The target is the flagellar protein FlaF from Breoghania, and the sequence used here may cover just one domain of it.

Target sequence: MYNQATAAYQKMSQTGVNPRDLEATLLMKAAGKLQNVVDHWDEVSRSELSEQLTYNRRLWTFLLAAVSEADNPLPEAIKLNITNLGVFIMNRTLEVMYKPDPQRLLSLISINRNIAEGLRGRG

The site is mostly helical. On the target, L22 and L26 from one helix join Y55, L59, F62 and L63 from another to form a hydrophobic surface, with the charged E23, K29 and R58 alongside. Two target loops flank it, one carrying V17 and the other E69, D71, N72 and P73.

The binder is a 115-residue nanobody, numbered sequentially along the chain rather than by an antibody scheme.

Starting design: QLQLVESGGGLVQAGGSMRLSCAASRNVDGYAVGWHRQAPGKQRELVAKILWEKPIYADSVKGRFTISRDNTKNTVYLQMNSLKVEDTAVYYCAAQRMISTKDYWGQGTQVTVSS

This sequence is the current lead to begin with. All the structures and binding effects described here are computed predictions, not measurements.

The model suggests that I56T+M98P+K102H leaves affinity far lower than before. In the current lead, I56 of CDR2 rests on target L22, while in CDR3, M98 lies among target E23, L59, F62 and L63, and K102 pairs with target D71. The variant cannot be placed reliably. Proline at 98 is a natural suspect, since it removes a long side chain and constrains the backbone, but the three edits cannot be separated.

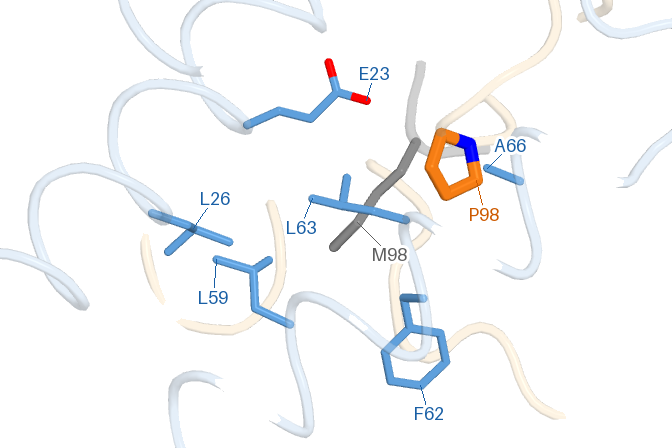
M98P is laid onto the earlier pose near target E23, L59, F62 and L63, with the old side chain gray, the new one orange and target residues blue. The close-ups each come from a single predicted structure, whose polar contacts are dashed; the text goes by what most predictions agree on, which may be fewer bonds.

With D29W, the nanobody is predicted to bind much more loosely. The CDR1 aspartate forms a salt bridge with target R58 and leans against target F62; with tryptophan, no convincing complex emerges. An aromatic ring might seem a good neighbour for phenylalanine, but it gives up the charge pair and may be too bulky here.

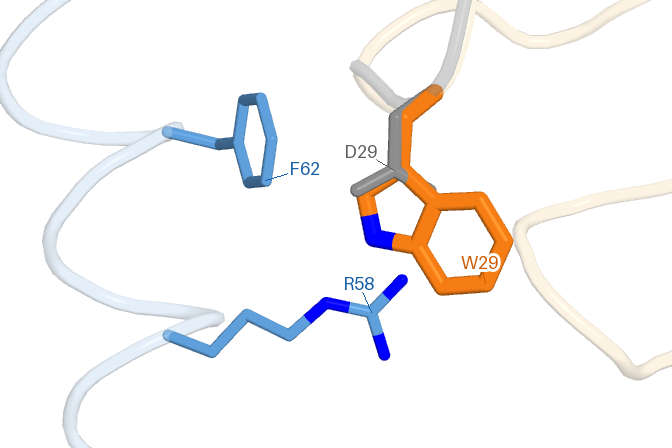
D29W is overlaid on the earlier pose beside target R58 and F62.

By the model's reckoning, the T101N design is about as good a binder as the current lead. Threonine and asparagine at this CDR3 position both sit against target P73, and binder K102 settles closer to target D71. One small polar residue apparently serves as well as the other, and the edit is not carried forward.

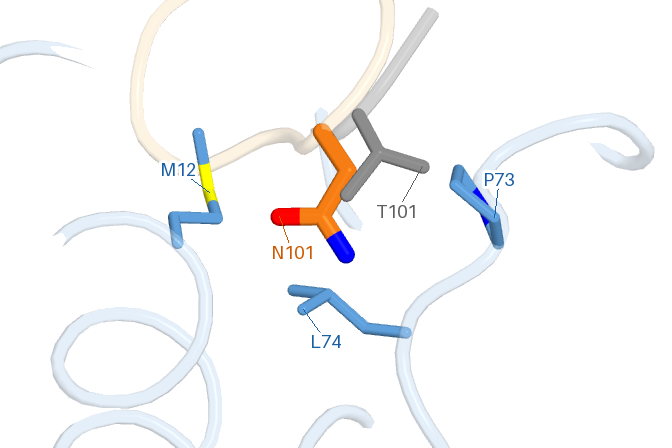
T101N is shown with target M12, P73 and L74.

In silico, M98I looks like a major downgrade. Methionine reaches target E23, L59, F62 and L63, whereas the isoleucine design has no dependable binding mode. Hydrophobicity alone seems insufficient: isoleucine is shorter and branches next to the backbone, so it probably cannot follow the path of the flexible methionine.

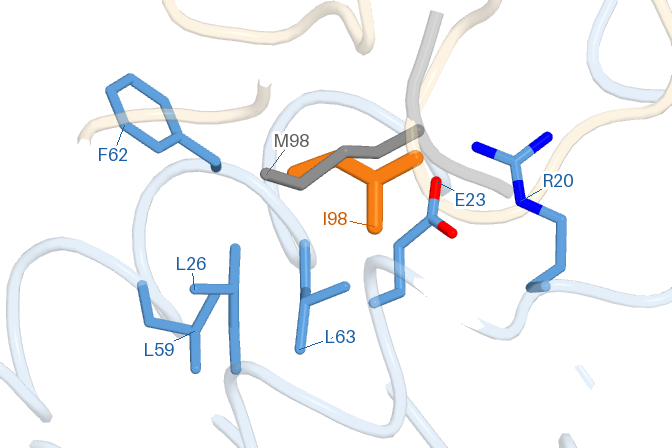
M98I is shown among target E23, L59, F62 and L63.

The model puts the affinity of W52V+T101F+K102R far below that of the current lead. W52 of CDR2 spans target L26, Y55, R58, L59 and F62, while binder T101 and K102 meet target P73 and D71. The variant's position on the target is uncertain. Valine could hardly cover both helices as the indole does, although the CDR3 edits may share the blame.

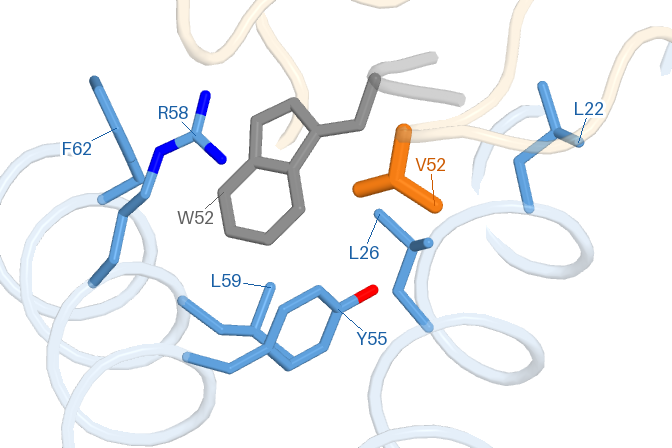
W52V is laid onto the earlier pose with target L26, Y55, R58, L59 and F62.

With D29S+W52E+E53M, binding is expected to be far looser. Besides the tryptophan, this removes the acid that pairs with target R58, and binder E53, which forms a salt bridge with target K29 and hydrogen-bonds to target Y55. No trustworthy pose results. Losing those charge pairs and putting a carboxylate on a hydrophobic surface could both hurt, in unknown proportions.

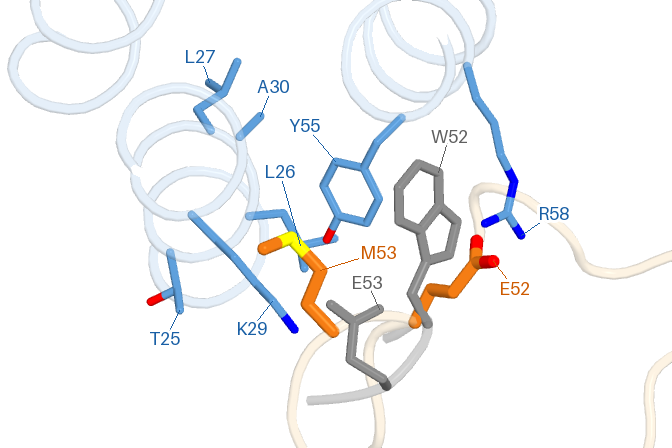
W52E and E53M are overlaid on the earlier pose near target L26, K29, Y55 and R58.

By the model's reckoning, the K54V design is a much stronger binder than the current lead. The CDR2 lysine touches target L26 but holds its positive charge close to target K29. Valine keeps that leucine contact and adds target L22 and T25, so the gain plausibly combines relief of repulsion with a snugger fit against the helix. This design becomes the current lead.

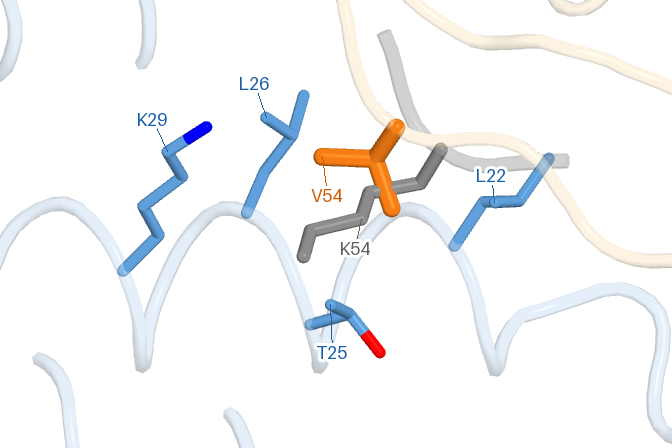
K54V is shown against target L22, T25, L26 and K29.

Modelled on that background, A32D looks like a downgrade. The CDR1 alanine only grazes target L22. Aspartate makes fuller contact with the leucine, but brings a negative charge close to target E23, and the repulsion probably outweighs the extra packing.

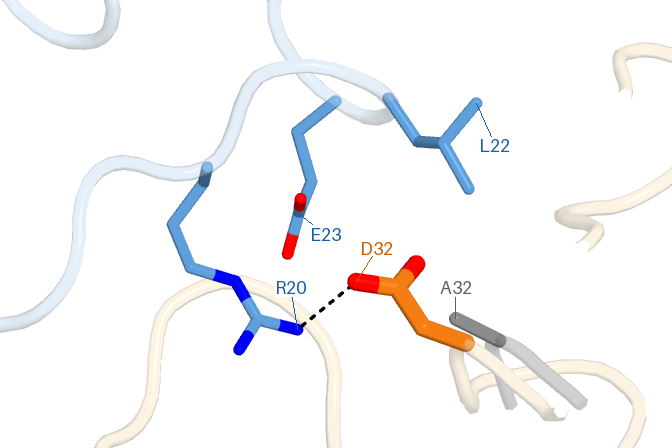
A32D is shown near target R20, L22 and E23.

The model suggests that T101M leaves affinity about where it was. Methionine lies against target P73 as threonine does, while binder I99 loses touch with target L74. The larger, greasier side chain seems to bring no net benefit, so threonine stays.

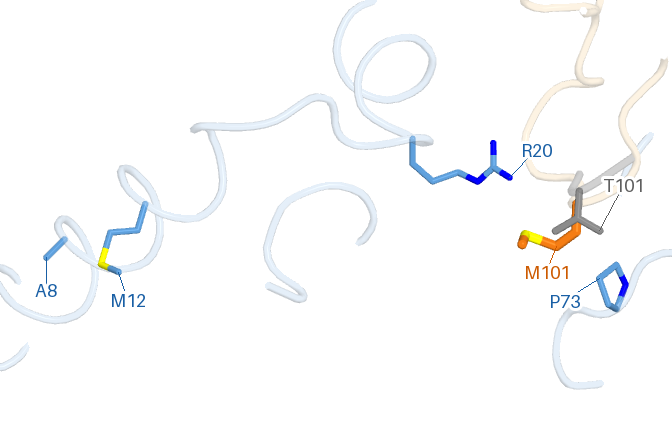
T101M is shown with target A8, M12, R20 and P73.

With V54P, the nanobody is predicted to hold the target far more loosely. Valine sits against target L22, T25 and L26, but the proline design finds no reliable placement. Both residues are uncharged and similar in size, which points to the backbone: proline lacks an amide hydrogen and may distort the turn that presents binder W52 and E53.

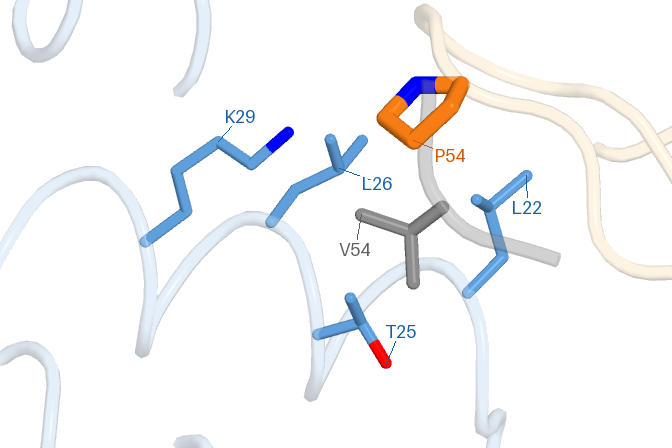
V54P is shown beside target L22, T25, L26 and K29.

The R97T design is computed to be a weaker binder than the current lead. The CDR3 arginine lies along target E69 and forms a salt bridge with it, whereas threonine only brushes target E23 and E69. A short, neutral side chain presumably has neither the reach nor the charge for this acidic edge.

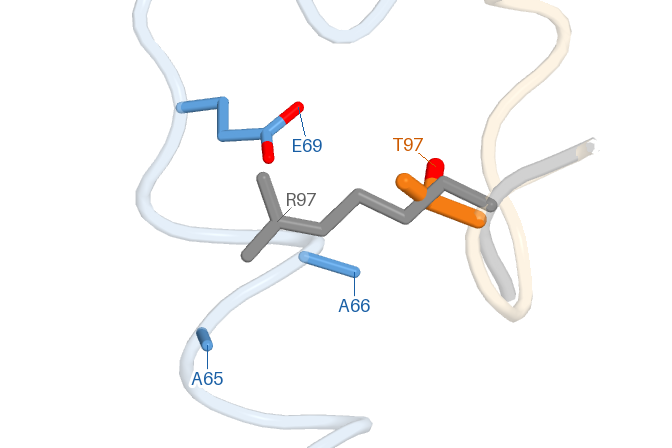
R97T is shown with target A65, A66 and E69.

Checked in silico, G30T comes out as a large downgrade. The CDR1 glycine makes only glancing contact with target F62. Threonine gains a hydrogen bond to target E69, and binder R97 gains a salt bridge to target D71, while framework L46 leaves target V17. These contacts do not explain so large a drop; the loop may need glycine's small size or backbone freedom.

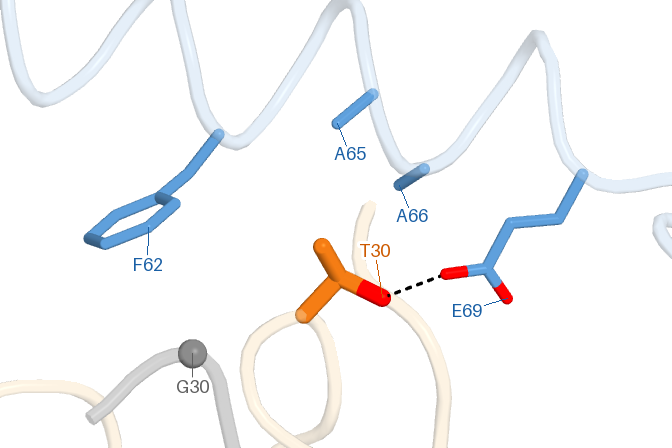
G30T is shown near target F62, A65, A66 and E69.

According to the model, Q96V leaves affinity essentially unchanged. In the current lead this CDR3 glutamine hardly reaches target P19, and valine makes no persistent contact. There seems to be little to lose here, and glutamine is retained.

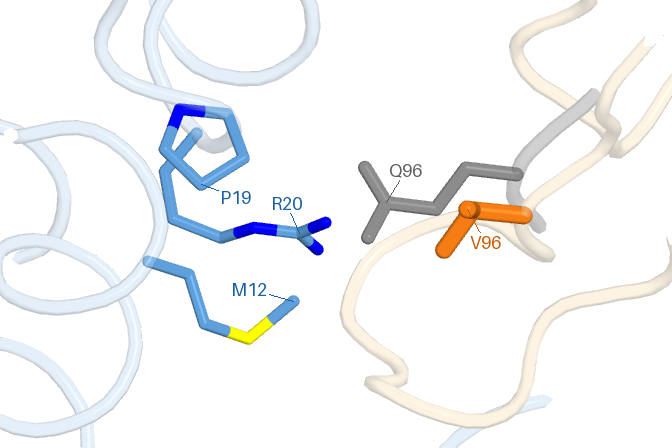
Q96V is shown with target M12, P19 and R20.

With L51E+S100D+T101M, predicted binding is much looser. Binder L51 nestles against target L22, E23 and L26, binder S100 skims target R20, and binder T101 meets target P73. The variant has no well-defined pose. Since T101M alone makes little difference, suspicion falls on the new acids, particularly a glutamate facing leucines and target E23, though neither is tested alone.

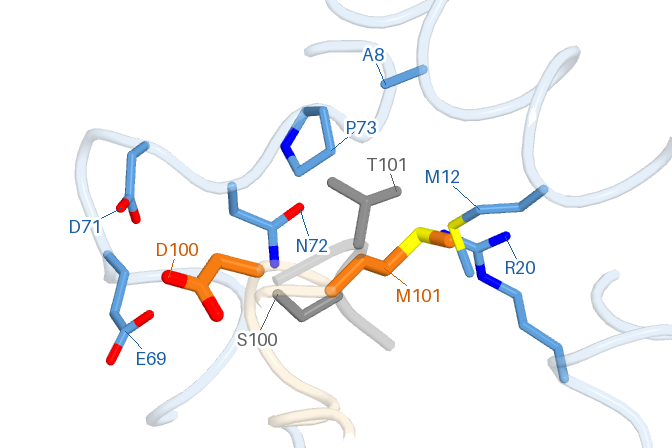
T101M and S100D are laid onto the earlier pose near target M12, R20, E69, D71 and P73.

By the model's reckoning, the K49M design binds more weakly than the current lead. Both side chains at this CDR2 position contact target L22. Elsewhere, binder I56 and Q96 pick up target V17 and P19 respectively, while binder I99 loses target V67. That trade offers no clear explanation, though lysine's polar tip may suit the neighbouring target loop better.

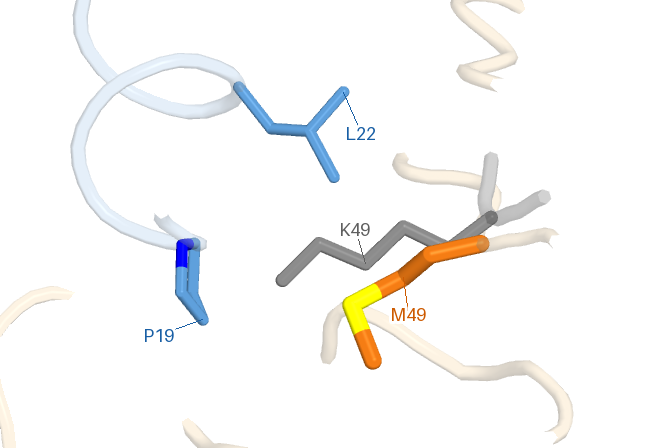
K49M is shown beside target P19 and L22.

In the calculations, R97N looks like a severe downgrade. The arginine that pairs with target E69 is gone, and the complex can no longer be modelled with confidence. Together with R97T, this argues for a long, positive side chain, although the contacts do not say why asparagine fares worse than threonine.

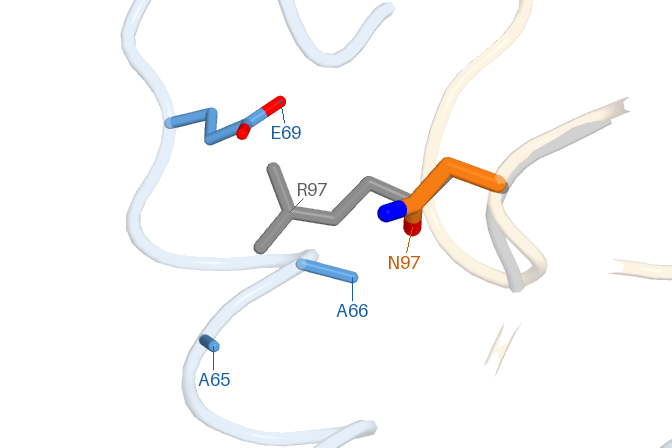
R97N is overlaid on the earlier pose with target A65, A66 and E69.

The model suggests that D29E raises affinity for the target. Glutamate keeps both the salt bridge to target R58 and the contact with target F62, while framework L46 slips off target V17. As the residue's partners are unchanged, the reason is uncertain, but an extra methylene may let the charges meet with less strain. D29E joins K54V in the current lead.

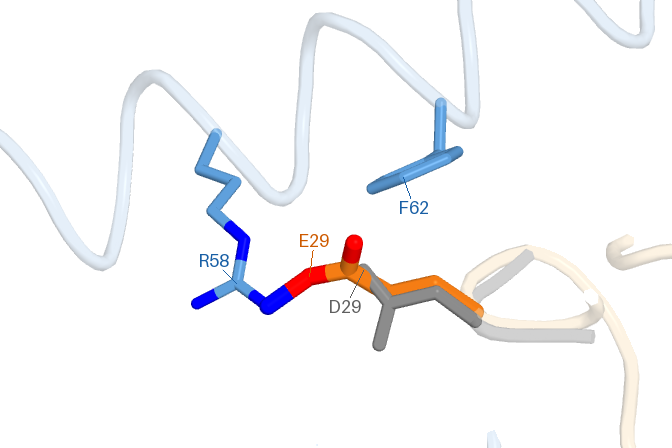
D29E is shown with target R58 and F62.

With Q96D, the nanobody is expected to bind much like the current lead. In this background the glutamine hydrogen-bonds to target R20, whereas aspartate finds no lasting partner. Binder R97 and I99 also lose some packing, against target E69 and V67 respectively. These losses appear to cost little, and the edit is left behind.

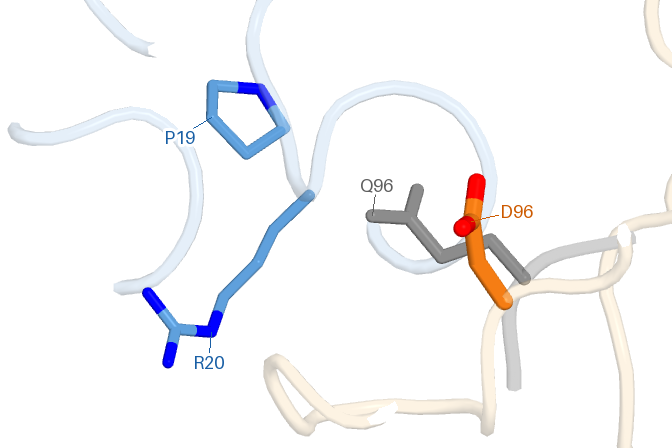
Q96D is shown near target P19 and R20.

By the model's reckoning, the I50L+I56D+I99L design is a stronger binder than the current lead. In CDR2, position 50 stays at the fringe of target L22, and aspartate at 56 largely gives up isoleucine's contact with that residue. In CDR3, L99 keeps the backbone hydrogen bonds to target E23 and N72 and the packing against target L63 and V67. It trades target A66 and L119 for target Y9, which it both touches and hydrogen-bonds through its backbone.

The pose shifts as well, bringing binder A32 onto target P19 and framework H36 onto target G16 and V17, while binder S100 loses its backbone hydrogen bond to target R20. The new seating may account for the gain, but no single edit can take the credit. All three are kept.

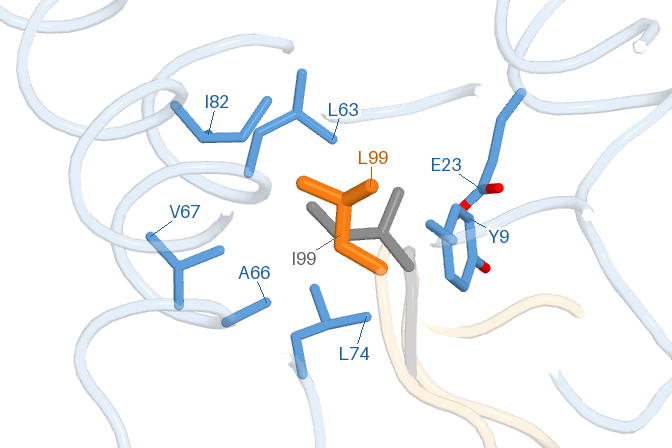
I99L is shown among target Y9, E23, L63, A66 and V67.

The best design overall is therefore D29E+I50L+K54V+I56D+I99L, which has a confidently modelled interface and is predicted to bind far better than the start.

Final design: QLQLVESGGGLVQAGGSMRLSCAASRNVEGYAVGWHRQAPGKQRELVAKLLWEVPDYADSVKGRFTISRDNTKNTVYLQMNSLKVEDTAVYYCAAQRMLSTKDYWGQGTQVTVSS

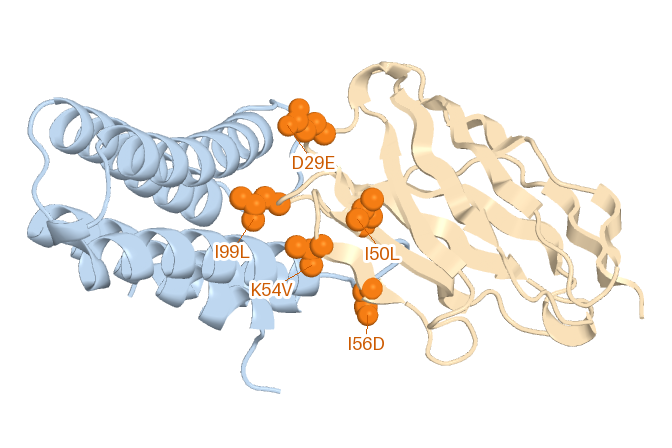
The whole final complex is shown with the target pale blue, the binder pale orange and the side chains that differ from the start as orange spheres.

For this target, the predictions favor a hydrophobic centre of the right shape. Binder L51, W52 and M98 cover the surface running from target L22 and L26 to F62 and L63, with a compact, uncharged valine at 54 on one side and L99 on the other, anchored by both side chain and backbone. Single edits support valine at 54 and the flexible, unbranched methionine at 98. The case for L51, W52 and L99 rests on their contacts and on combined edits.

Around that centre, the predictions favor complementary charges with enough reach: an acid at binder 29, preferably glutamate, for target R58, arginine at binder 97 for target E69 and, less directly tested, glutamate at binder 53 for target K29. They also prefer glycine at binder 30 and lysine at binder 49, which in the final pose hydrogen-bonds to the backbone of target V17 and N18. Binder positions 96 and 101 tolerate the single edits tried. The things to avoid on the binder are like charges facing target K29 or E23, proline at 54, branching at 98, a bulky aromatic at 29, short neutral residues at 97 and, probably, acids in the hydrophobic centre.